Target, an Ead/Ea22-like family protein from *Sinorhizobium sojae*: MVTLEEKDAEIERLTQAVALARSTAREELFPEMSSRIKAEREQARRAALLEALTEAEMIGNRYLDSEPDRGHGALDVAHALIAKLEADQC
Starting nanobody (VHH), numbered sequentially along the chain: QVQLVESGGGSAQPGGSLRLSCAVSGSLSDDSIIGWFRQAPGKQRELVARISNRNGRTNYADSVKGRFTISRDNGWNTVYLQSNSLKPEDSAVYYCNVLTFDSSGGGLKSYWGQGTQVTVSS

Co-folded model of the target and the binder:
């Protein structure tokens, strides 16, 4: 004989199981698309990083003619940042 | 796993031209940036030009704008620096450089060639 409390507990368990199954099914149906989106975001982040490092190089280089010590210092900083990122990502 | 070999250096008269080549061994990701640097005796290395592998956008040092052109072939195995209207102050060792990320999603890598000498007589 099944009590009302036992039926309520089973309904709650089934409700949670349905919610989990819907979430799992969504992830299983689109795993390739999710992986592609993550890869595209990472590639965009990398491209933005390289563009920023290149901009730092250009800023340093701009001073080489007018303020050579400033230009060399800024260029050295840009290259030190590149080397640091190279080491950290290893 | 990227190797860079520069060629095309040599001697030129003022007002002359040279075309430098950087042969790239290996595969570069789309987010790579390729550049040319130079170093004259007694001076620090300076940026000459950069080209983005992703969109082809170029940037030049002020000292070479209008005279030098960076480009790549359609297969992009080779990056060129067309150096026109050469001046004695362009004399330097020219280096090719690549900034790239490895294909496994790993870290930033920087690769340099051995350099090629450009000498413009005074």

The structures and binding effects described here are all computed, not measured, and may turn out to be mistaken.

## Mutant 1: Leu108Asn

Leu108Asn underperforms the starting design in silico, so that design remains the baseline. Leu108 sits in CDR3, where its side chain packs against the target's Ile82 and Leu85 and its backbone hydrogen-bonds to the target's Gln89. The model settles on no reliable placement for Asn108. A likely reason for the drop is that a polar amide suits this greasy patch less well than leucine does.

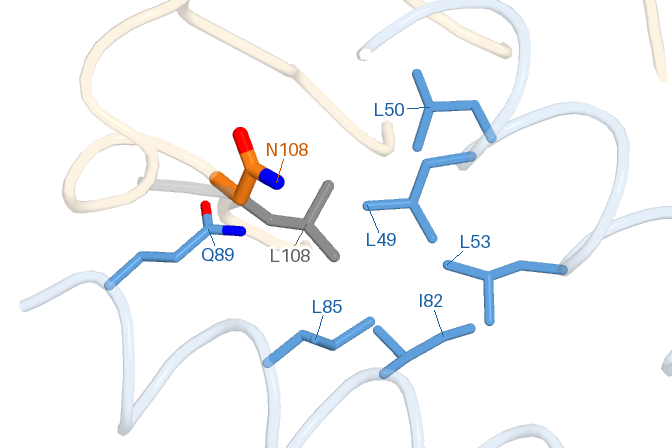
Leu108Asn laid onto the earlier design's pose, near target residues Leu50, Leu53, Ile82, Leu85 and Gln89; the old side chain is gray, the new one orange and the target's residues blue. Only one of the repeated predictions is pictured each time, with dashes for its possible hydrogen bonds; the text goes by what most predictions agree on, which may be fewer bonds.

## Mutant 2: Asp31Ser

With Asp31Ser, predicted affinity falls, and the baseline stays put. Asp31, in CDR1, lies against the target's Gln43, Arg46 and Ala47. Serine is smaller and uncharged, so it probably offers less to a neighborhood that includes a positive arginine. Where Ser31 would sit is not predicted with any confidence.

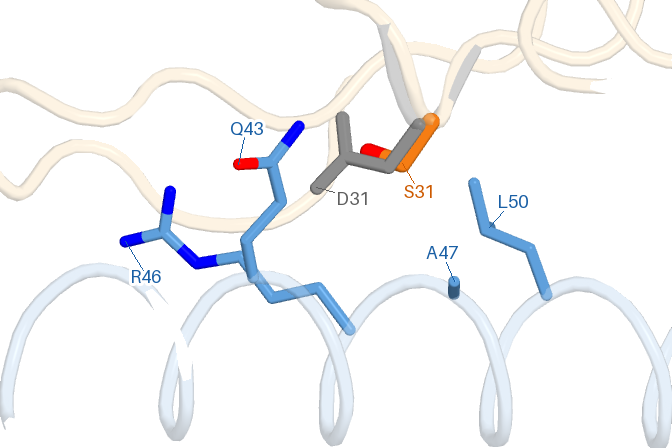
Asp31Ser laid onto the earlier design's pose, near target residues Gln43, Arg46, Ala47 and Leu50.

## Mutant 3: Asp31Asn + Ser32Leu

This pair of CDR1 swaps is a poorer predicted binder than the baseline, which is kept. Asp31 starts out against the target's Gln43, Arg46 and Ala47, while Ser32 only grazes the target's Leu50. Neither new side chain gets a trustworthy position. Asparagine removes a negative charge and leucine adds greasy bulk, but with both changed at once, the drop can't be assigned to either.

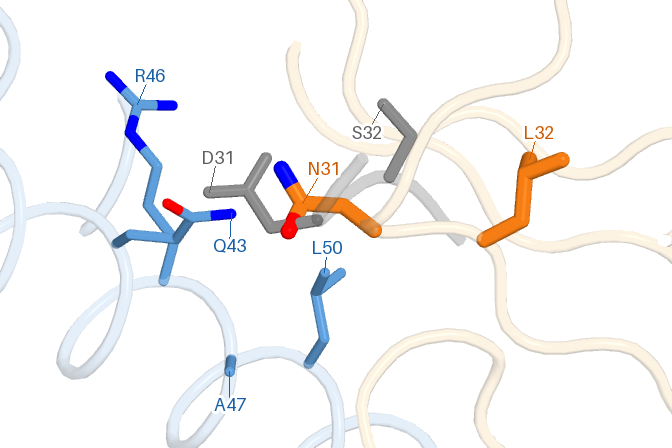
Asp31Asn and Ser32Leu near target residues Gln43, Arg46, Ala47 and Leu50.

## Mutant 4: Gly106Trp

Gly106Trp underperforms in silico, and the baseline carries on unchanged. Gly106 is a CDR3 residue whose backbone hydrogen-bonds to the target's Arg46. Tryptophan replaces the smallest residue with the largest, and that bulk may be hard to fit here. The model gives no dependable pose for Trp106, so the fate of the hydrogen bond is unknown.

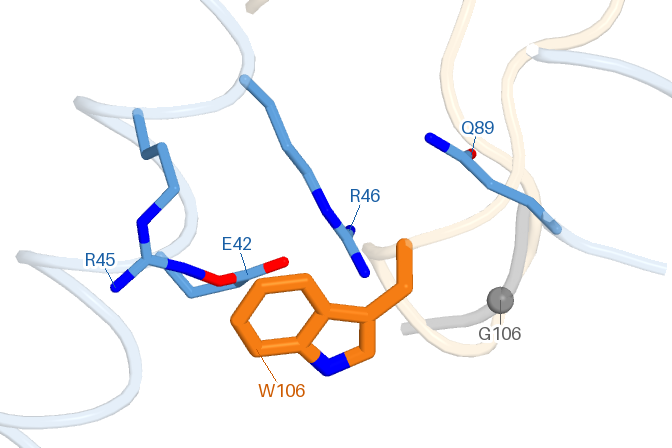
Gly106Trp laid onto the earlier design's pose, near target residues Glu42, Arg45, Arg46 and Gln89.

## Mutant 5: Asn59Phe + Leu99Arg

Asn59Phe and Leu99Arg together outperform the baseline in silico, and both are carried forward. In CDR2, Asn59 packs on the target's Met58, whereas Phe59 packs on its Glu51 and Thr54. In CDR3, Leu99 gives up packing on the target's Leu50 and Ile82; Arg99 packs on Leu53 and forms a salt bridge with Glu57. That new charge pairing plausibly helps, though the two swaps are not tested apart. The gain comes despite two lost backbone hydrogen bonds, from Gly106 to the target's Arg46 and from Ser110 to its Glu86.

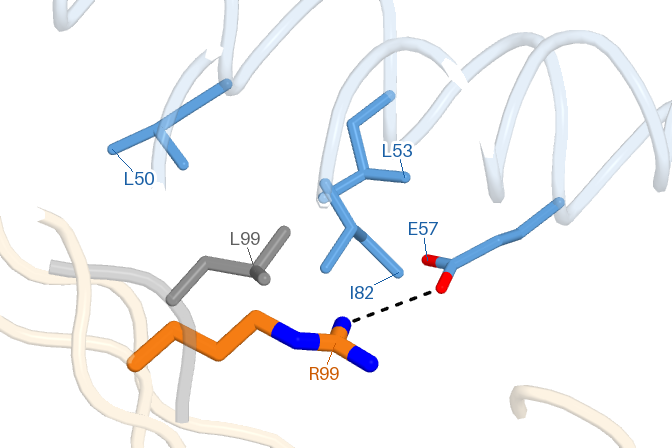
Leu99Arg near target residues Leu50, Leu53, Glu57 and Ile82.

## Mutant 6: Arg57Ala

Predicted affinity falls a long way with Arg57Ala, and the baseline from mutant 5 stands. Arg57, in CDR2, forms a salt bridge with the target's Glu51. Alanine has no charge and cannot make that bridge, which probably accounts for much of the loss. The pose of Ala57 itself is uncertain.

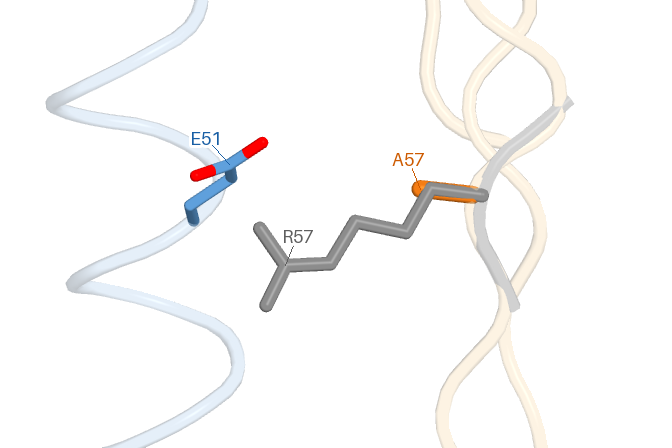
Arg57Ala laid onto the earlier design's pose, near target residue Glu51.

## Mutant 7: Arg57Asn + Gly105Val

This double mutant is a far poorer predicted binder, and neither swap is kept. Arg57 again starts with its salt bridge to the target's Glu51, and in CDR3 the backbone of Gly105 hydrogen-bonds to the backbone of the target's Cys90. Asparagine is polar but uncharged, so it can't replace the salt bridge. Valine's share of the drop is unknown, and neither new residue is placed with confidence.

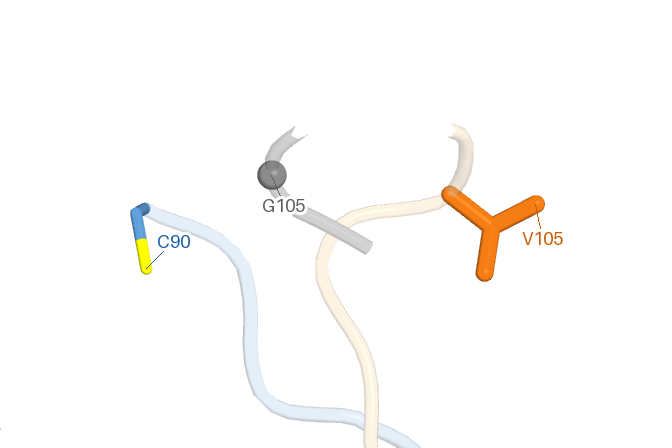
Gly105Val laid onto the earlier design's pose, near target residue Cys90.

## Mutant 8: Ile33Leu + Arg54Phe

Ile33Leu plus Arg54Phe is a better predicted binder, and the pair joins the baseline. In CDR1, residue 33 packs on the target's Leu50 both before and after. In CDR2, Arg54 only brushes the target's Gln43, Ala44 and Ala47, while Phe54 packs properly on Gln43 and Ala47. That extra aromatic contact may help, but the test does not separate the two swaps. One cost is the salt bridge between the binder's Lys43 and the target's Asp65, which is absent from this model.

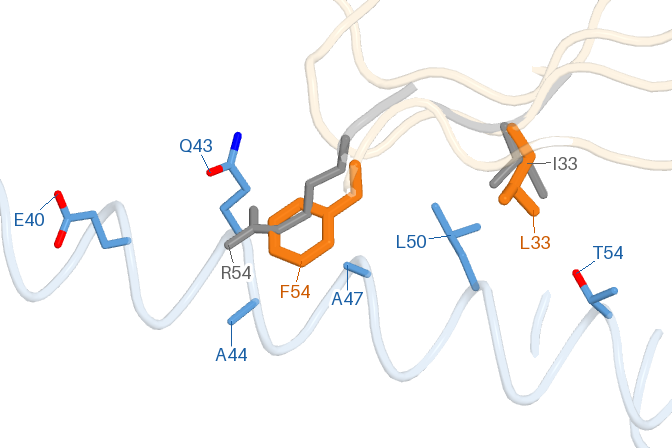
Arg54Phe and Ile33Leu near target residues Glu40, Gln43, Ala44, Ala47, Leu50 and Thr54.

## Mutant 9: Arg57Lys + Gly107Asn

Together, Arg57Lys and Gly107Asn send predicted affinity sharply down, leaving the baseline as it was. Arg57 holds the salt bridge to the target's Glu51; Gly107, in CDR3, lightly touches the target's Leu85, Glu86 and Asp88. Lysine keeps the positive charge, so loss of charge at 57 can't be the explanation. With no reliable pose for either new residue, the contacts don't show which swap does the harm.

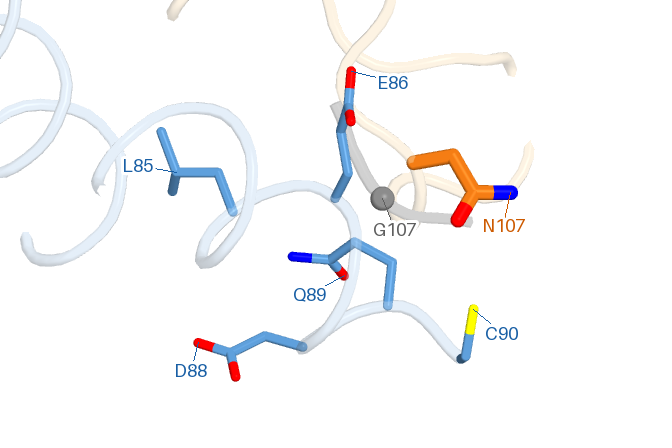
Gly107Asn near target residues Leu85, Glu86, Asp88, Gln89 and Cys90.

## Mutant 10: Gly107Lys

Gly107Lys, tested alone, underperforms the baseline in silico and is dropped. The glycine has only light contact with the target's Leu85, Glu86 and Asp88, while Lys107 packs on Asp88. A positive side chain beside an acidic one looks favorable on paper, yet the prediction gets worse. The contacts do not explain why.

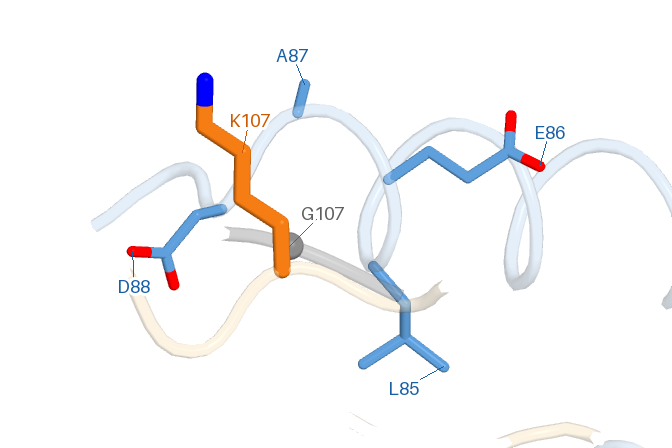
Gly107Lys near target residues Leu85, Glu86, Ala87 and Asp88.

## Mutant 11: Leu33Arg + Phe54Gly

The combination of Leu33Arg and Phe54Gly is a poorer predicted binder, so Leu33 and Phe54 remain. Arg33 still packs on the target's Leu50, but Gly54 has no lasting contact where Phe54 had packed on Gln43 and Ala47. The binder's Asp31 also loses its packing on the target's Gln43 and Arg46 and its salt bridge with Arg46. Glycine's missing side chain probably contributes, though Leu33Arg may matter too.

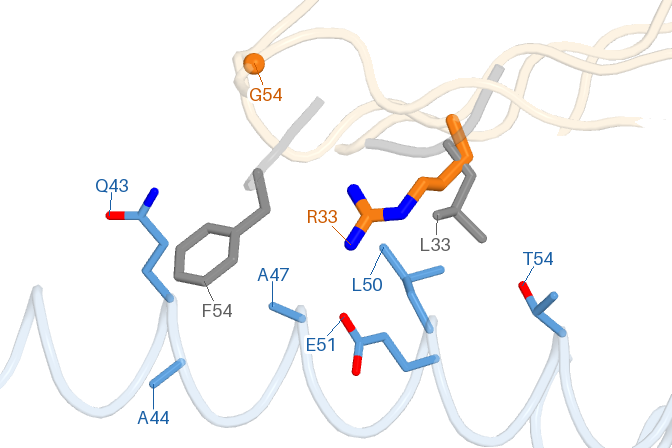
Leu33Arg and Phe54Gly near target residues Gln43, Ala44, Ala47, Leu50, Glu51 and Thr54.

## Mutant 12: Asp31Asn

On its own in the current baseline, Asp31Asn raises predicted affinity, and Asn31 is carried forward. Asp31 packs on the target's Gln43 and Arg46 and forms a salt bridge with Arg46; Asn31 keeps only the packing on Gln43. Losing a salt bridge would not suggest a gain. Elsewhere, Phe54 moves from the target's Gln43 onto Leu50 and Glu51, and Arg99 picks up packing on Ile82. Those shifts may compensate, but the contacts don't settle it.

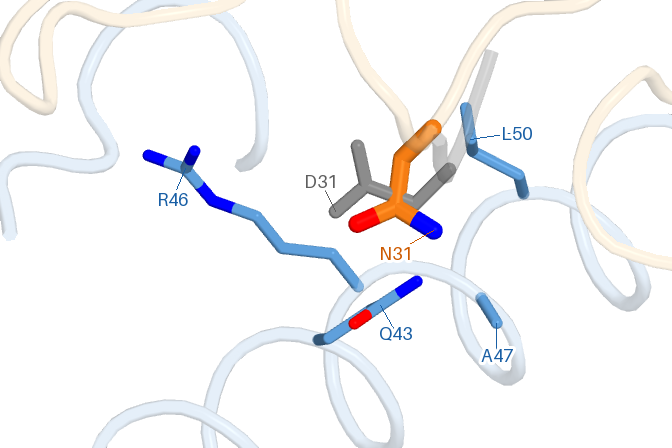
Asp31Asn near target residues Gln43, Arg46, Ala47 and Leu50.

## Mutant 13: Ser104Ala + Gly105Ser

These neighboring CDR3 swaps underperform in silico, and the baseline keeps Ser104 and Gly105. Residue 104 has no steady target contact as either serine or alanine. Gly105 loses its backbone-to-backbone hydrogen bond with the target's Cys90, and Ser105 merely skims Asp88. The lost hydrogen bond is a plausible cause.

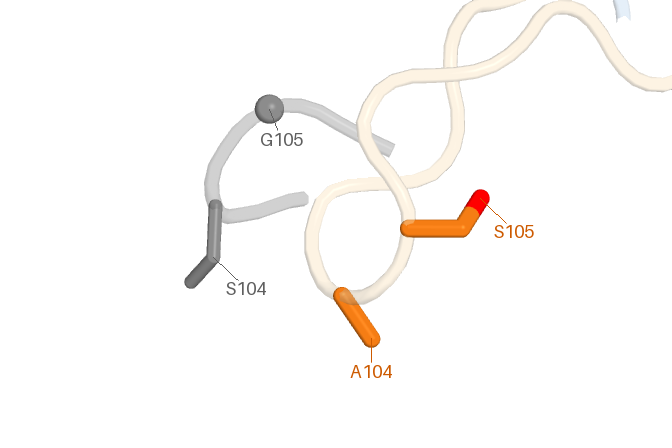
Gly105Ser and Ser104Ala, with the old binder laid onto the new pose; no target residue is close enough to be drawn.

## Mutant 14: Ser104Lys + Gly107Thr

Ser104Lys with Gly107Thr is a far poorer predicted binder, and the baseline is unchanged. Lys104, like Ser104, makes no steady contact. Gly107 trades a backbone-to-backbone hydrogen bond with the target's Asp88 for Thr107 packing on Glu86. Nearby, Gly105 loses its hydrogen bond to Cys90, Phe101 its packing on Leu85, and Leu108 its packing on Glu86. This wider loss of CDR3 contacts fits the large drop, whichever swap sets it off.

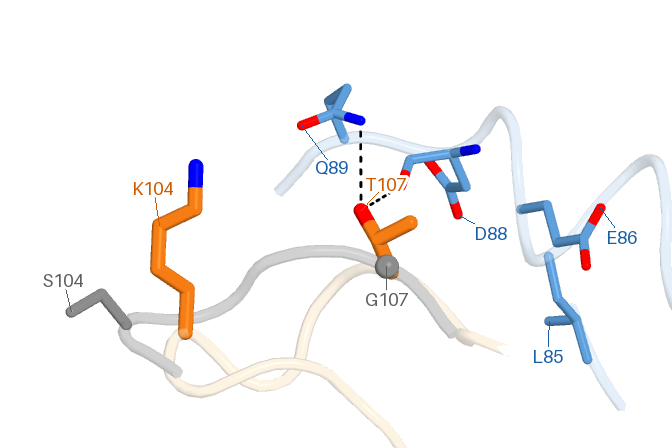
Gly107Thr and Ser104Lys near target residues Leu85, Glu86, Asp88 and Gln89.

## Mutant 15: Leu33Phe

With Leu33Phe alone, predicted affinity drops steeply, so Leu33 stays. Leu33 packs on the target's Leu50, and Phe33 packs on both Leu50 and Glu51. Yet Phe54 leaves those same two residues for Gln43, and the binder's Asn55 loses its hydrogen bond to Glu51. The larger ring at 33 may be crowding out Phe54.

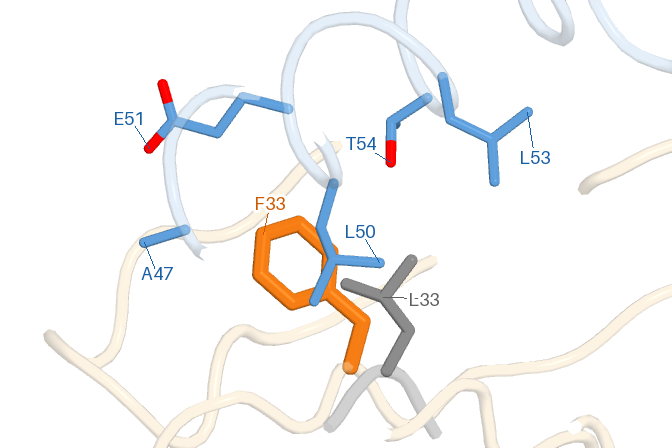
Leu33Phe near target residues Ala47, Leu50, Glu51, Leu53 and Thr54.

## Mutant 16: Asn31Asp + Gly107Ala

Asn31Asp and Gly107Ala together fall far below the baseline in silico, and neither is adopted. Asp31 regains its packing on the target's Arg46 and the salt bridge with it. Phe54, however, leaves Leu50 and Glu51 for Gln43, and residue 107 swaps its backbone hydrogen bond with Asp88 for packing on Glu86. The restored salt bridge evidently doesn't make up for the rest, but the two swaps' shares can't be separated.

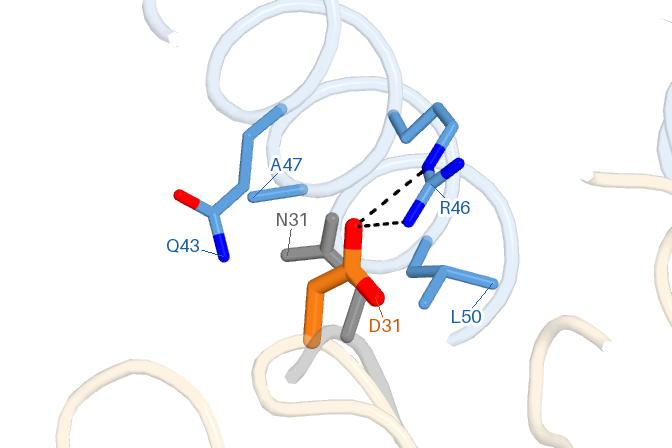
Asn31Asp near target residues Gln43, Arg46, Ala47 and Leu50.

## Mutant 17: Phe54Asp + Phe59Asn

Phe54Asp plus Phe59Asn leaves predicted affinity about level, and the baseline is retained. Phe54 packs on the target's Ala47, Leu50 and Glu51, while Asp54 barely reaches Ala47. Residue 59 packs on Thr54 either way, and Asn55 loses its hydrogen bond to Glu51. These losses would suggest a drop, so the contacts don't explain the level result.

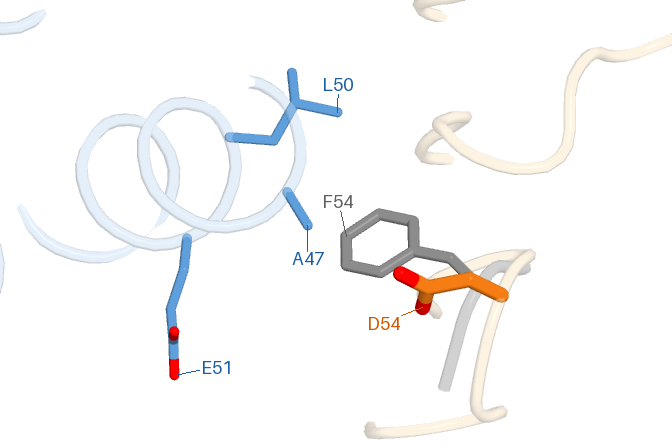
Phe54Asp near target residues Ala47, Leu50 and Glu51.

## What this target wants from a binder

The best design overall is the one from mutant 12, a far better predicted binder than the start. It carries Asp31Asn, Ile33Leu, Arg54Phe, Asn59Phe and Leu99Arg.

Final design: QVQLVESGGGSAQPGGSLRLSCAVSGSLSDNSLIGWFRQAPGKQRELVARISNFNGRTFYADSVKGRFTISRDNGWNTVYLQSNSLKPEDSAVYYCNVRTFDSSGGGLKSYWGQGTQVTVSS

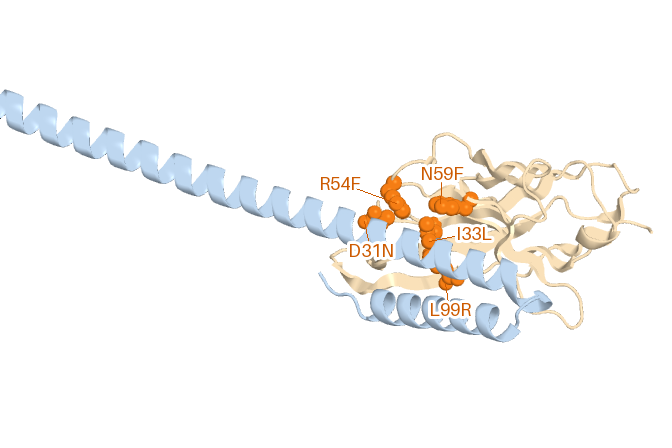
The whole final complex, with the target in pale blue, the binder in pale orange and the side chains that differ from the start as orange spheres.

The predictions favor positive side chains facing the target's acidic helix residues. Arg57 pairs with Glu51, and every replacement tried there falls far, though only alanine is tested alone. Arg99 pairs with Glu57, but it arrives together with Phe59.

They also favor leucine at two greasy spots: Leu33 against the target's Leu50, where phenylalanine alone does much worse, and Leu108 against Ile82 and Leu85, where asparagine does worse.

In CDR3, glycines 105 to 107 are best left alone. Tryptophan at 106 and lysine at 107 each do worse singly, and every pair that changes 105 or 107 also loses ground. In the final model, Gly105 and Gly107 hydrogen-bond through their backbones to the target's Cys90 and Asp88.

Position 31 depends on context. Asparagine helps in the later baseline but not beside Leu32 in the starting design, and serine does worse there. Phenylalanines at 54 and 59 arrive within improved pairs, yet replacing both with polar residues changes little, so they look useful rather than essential.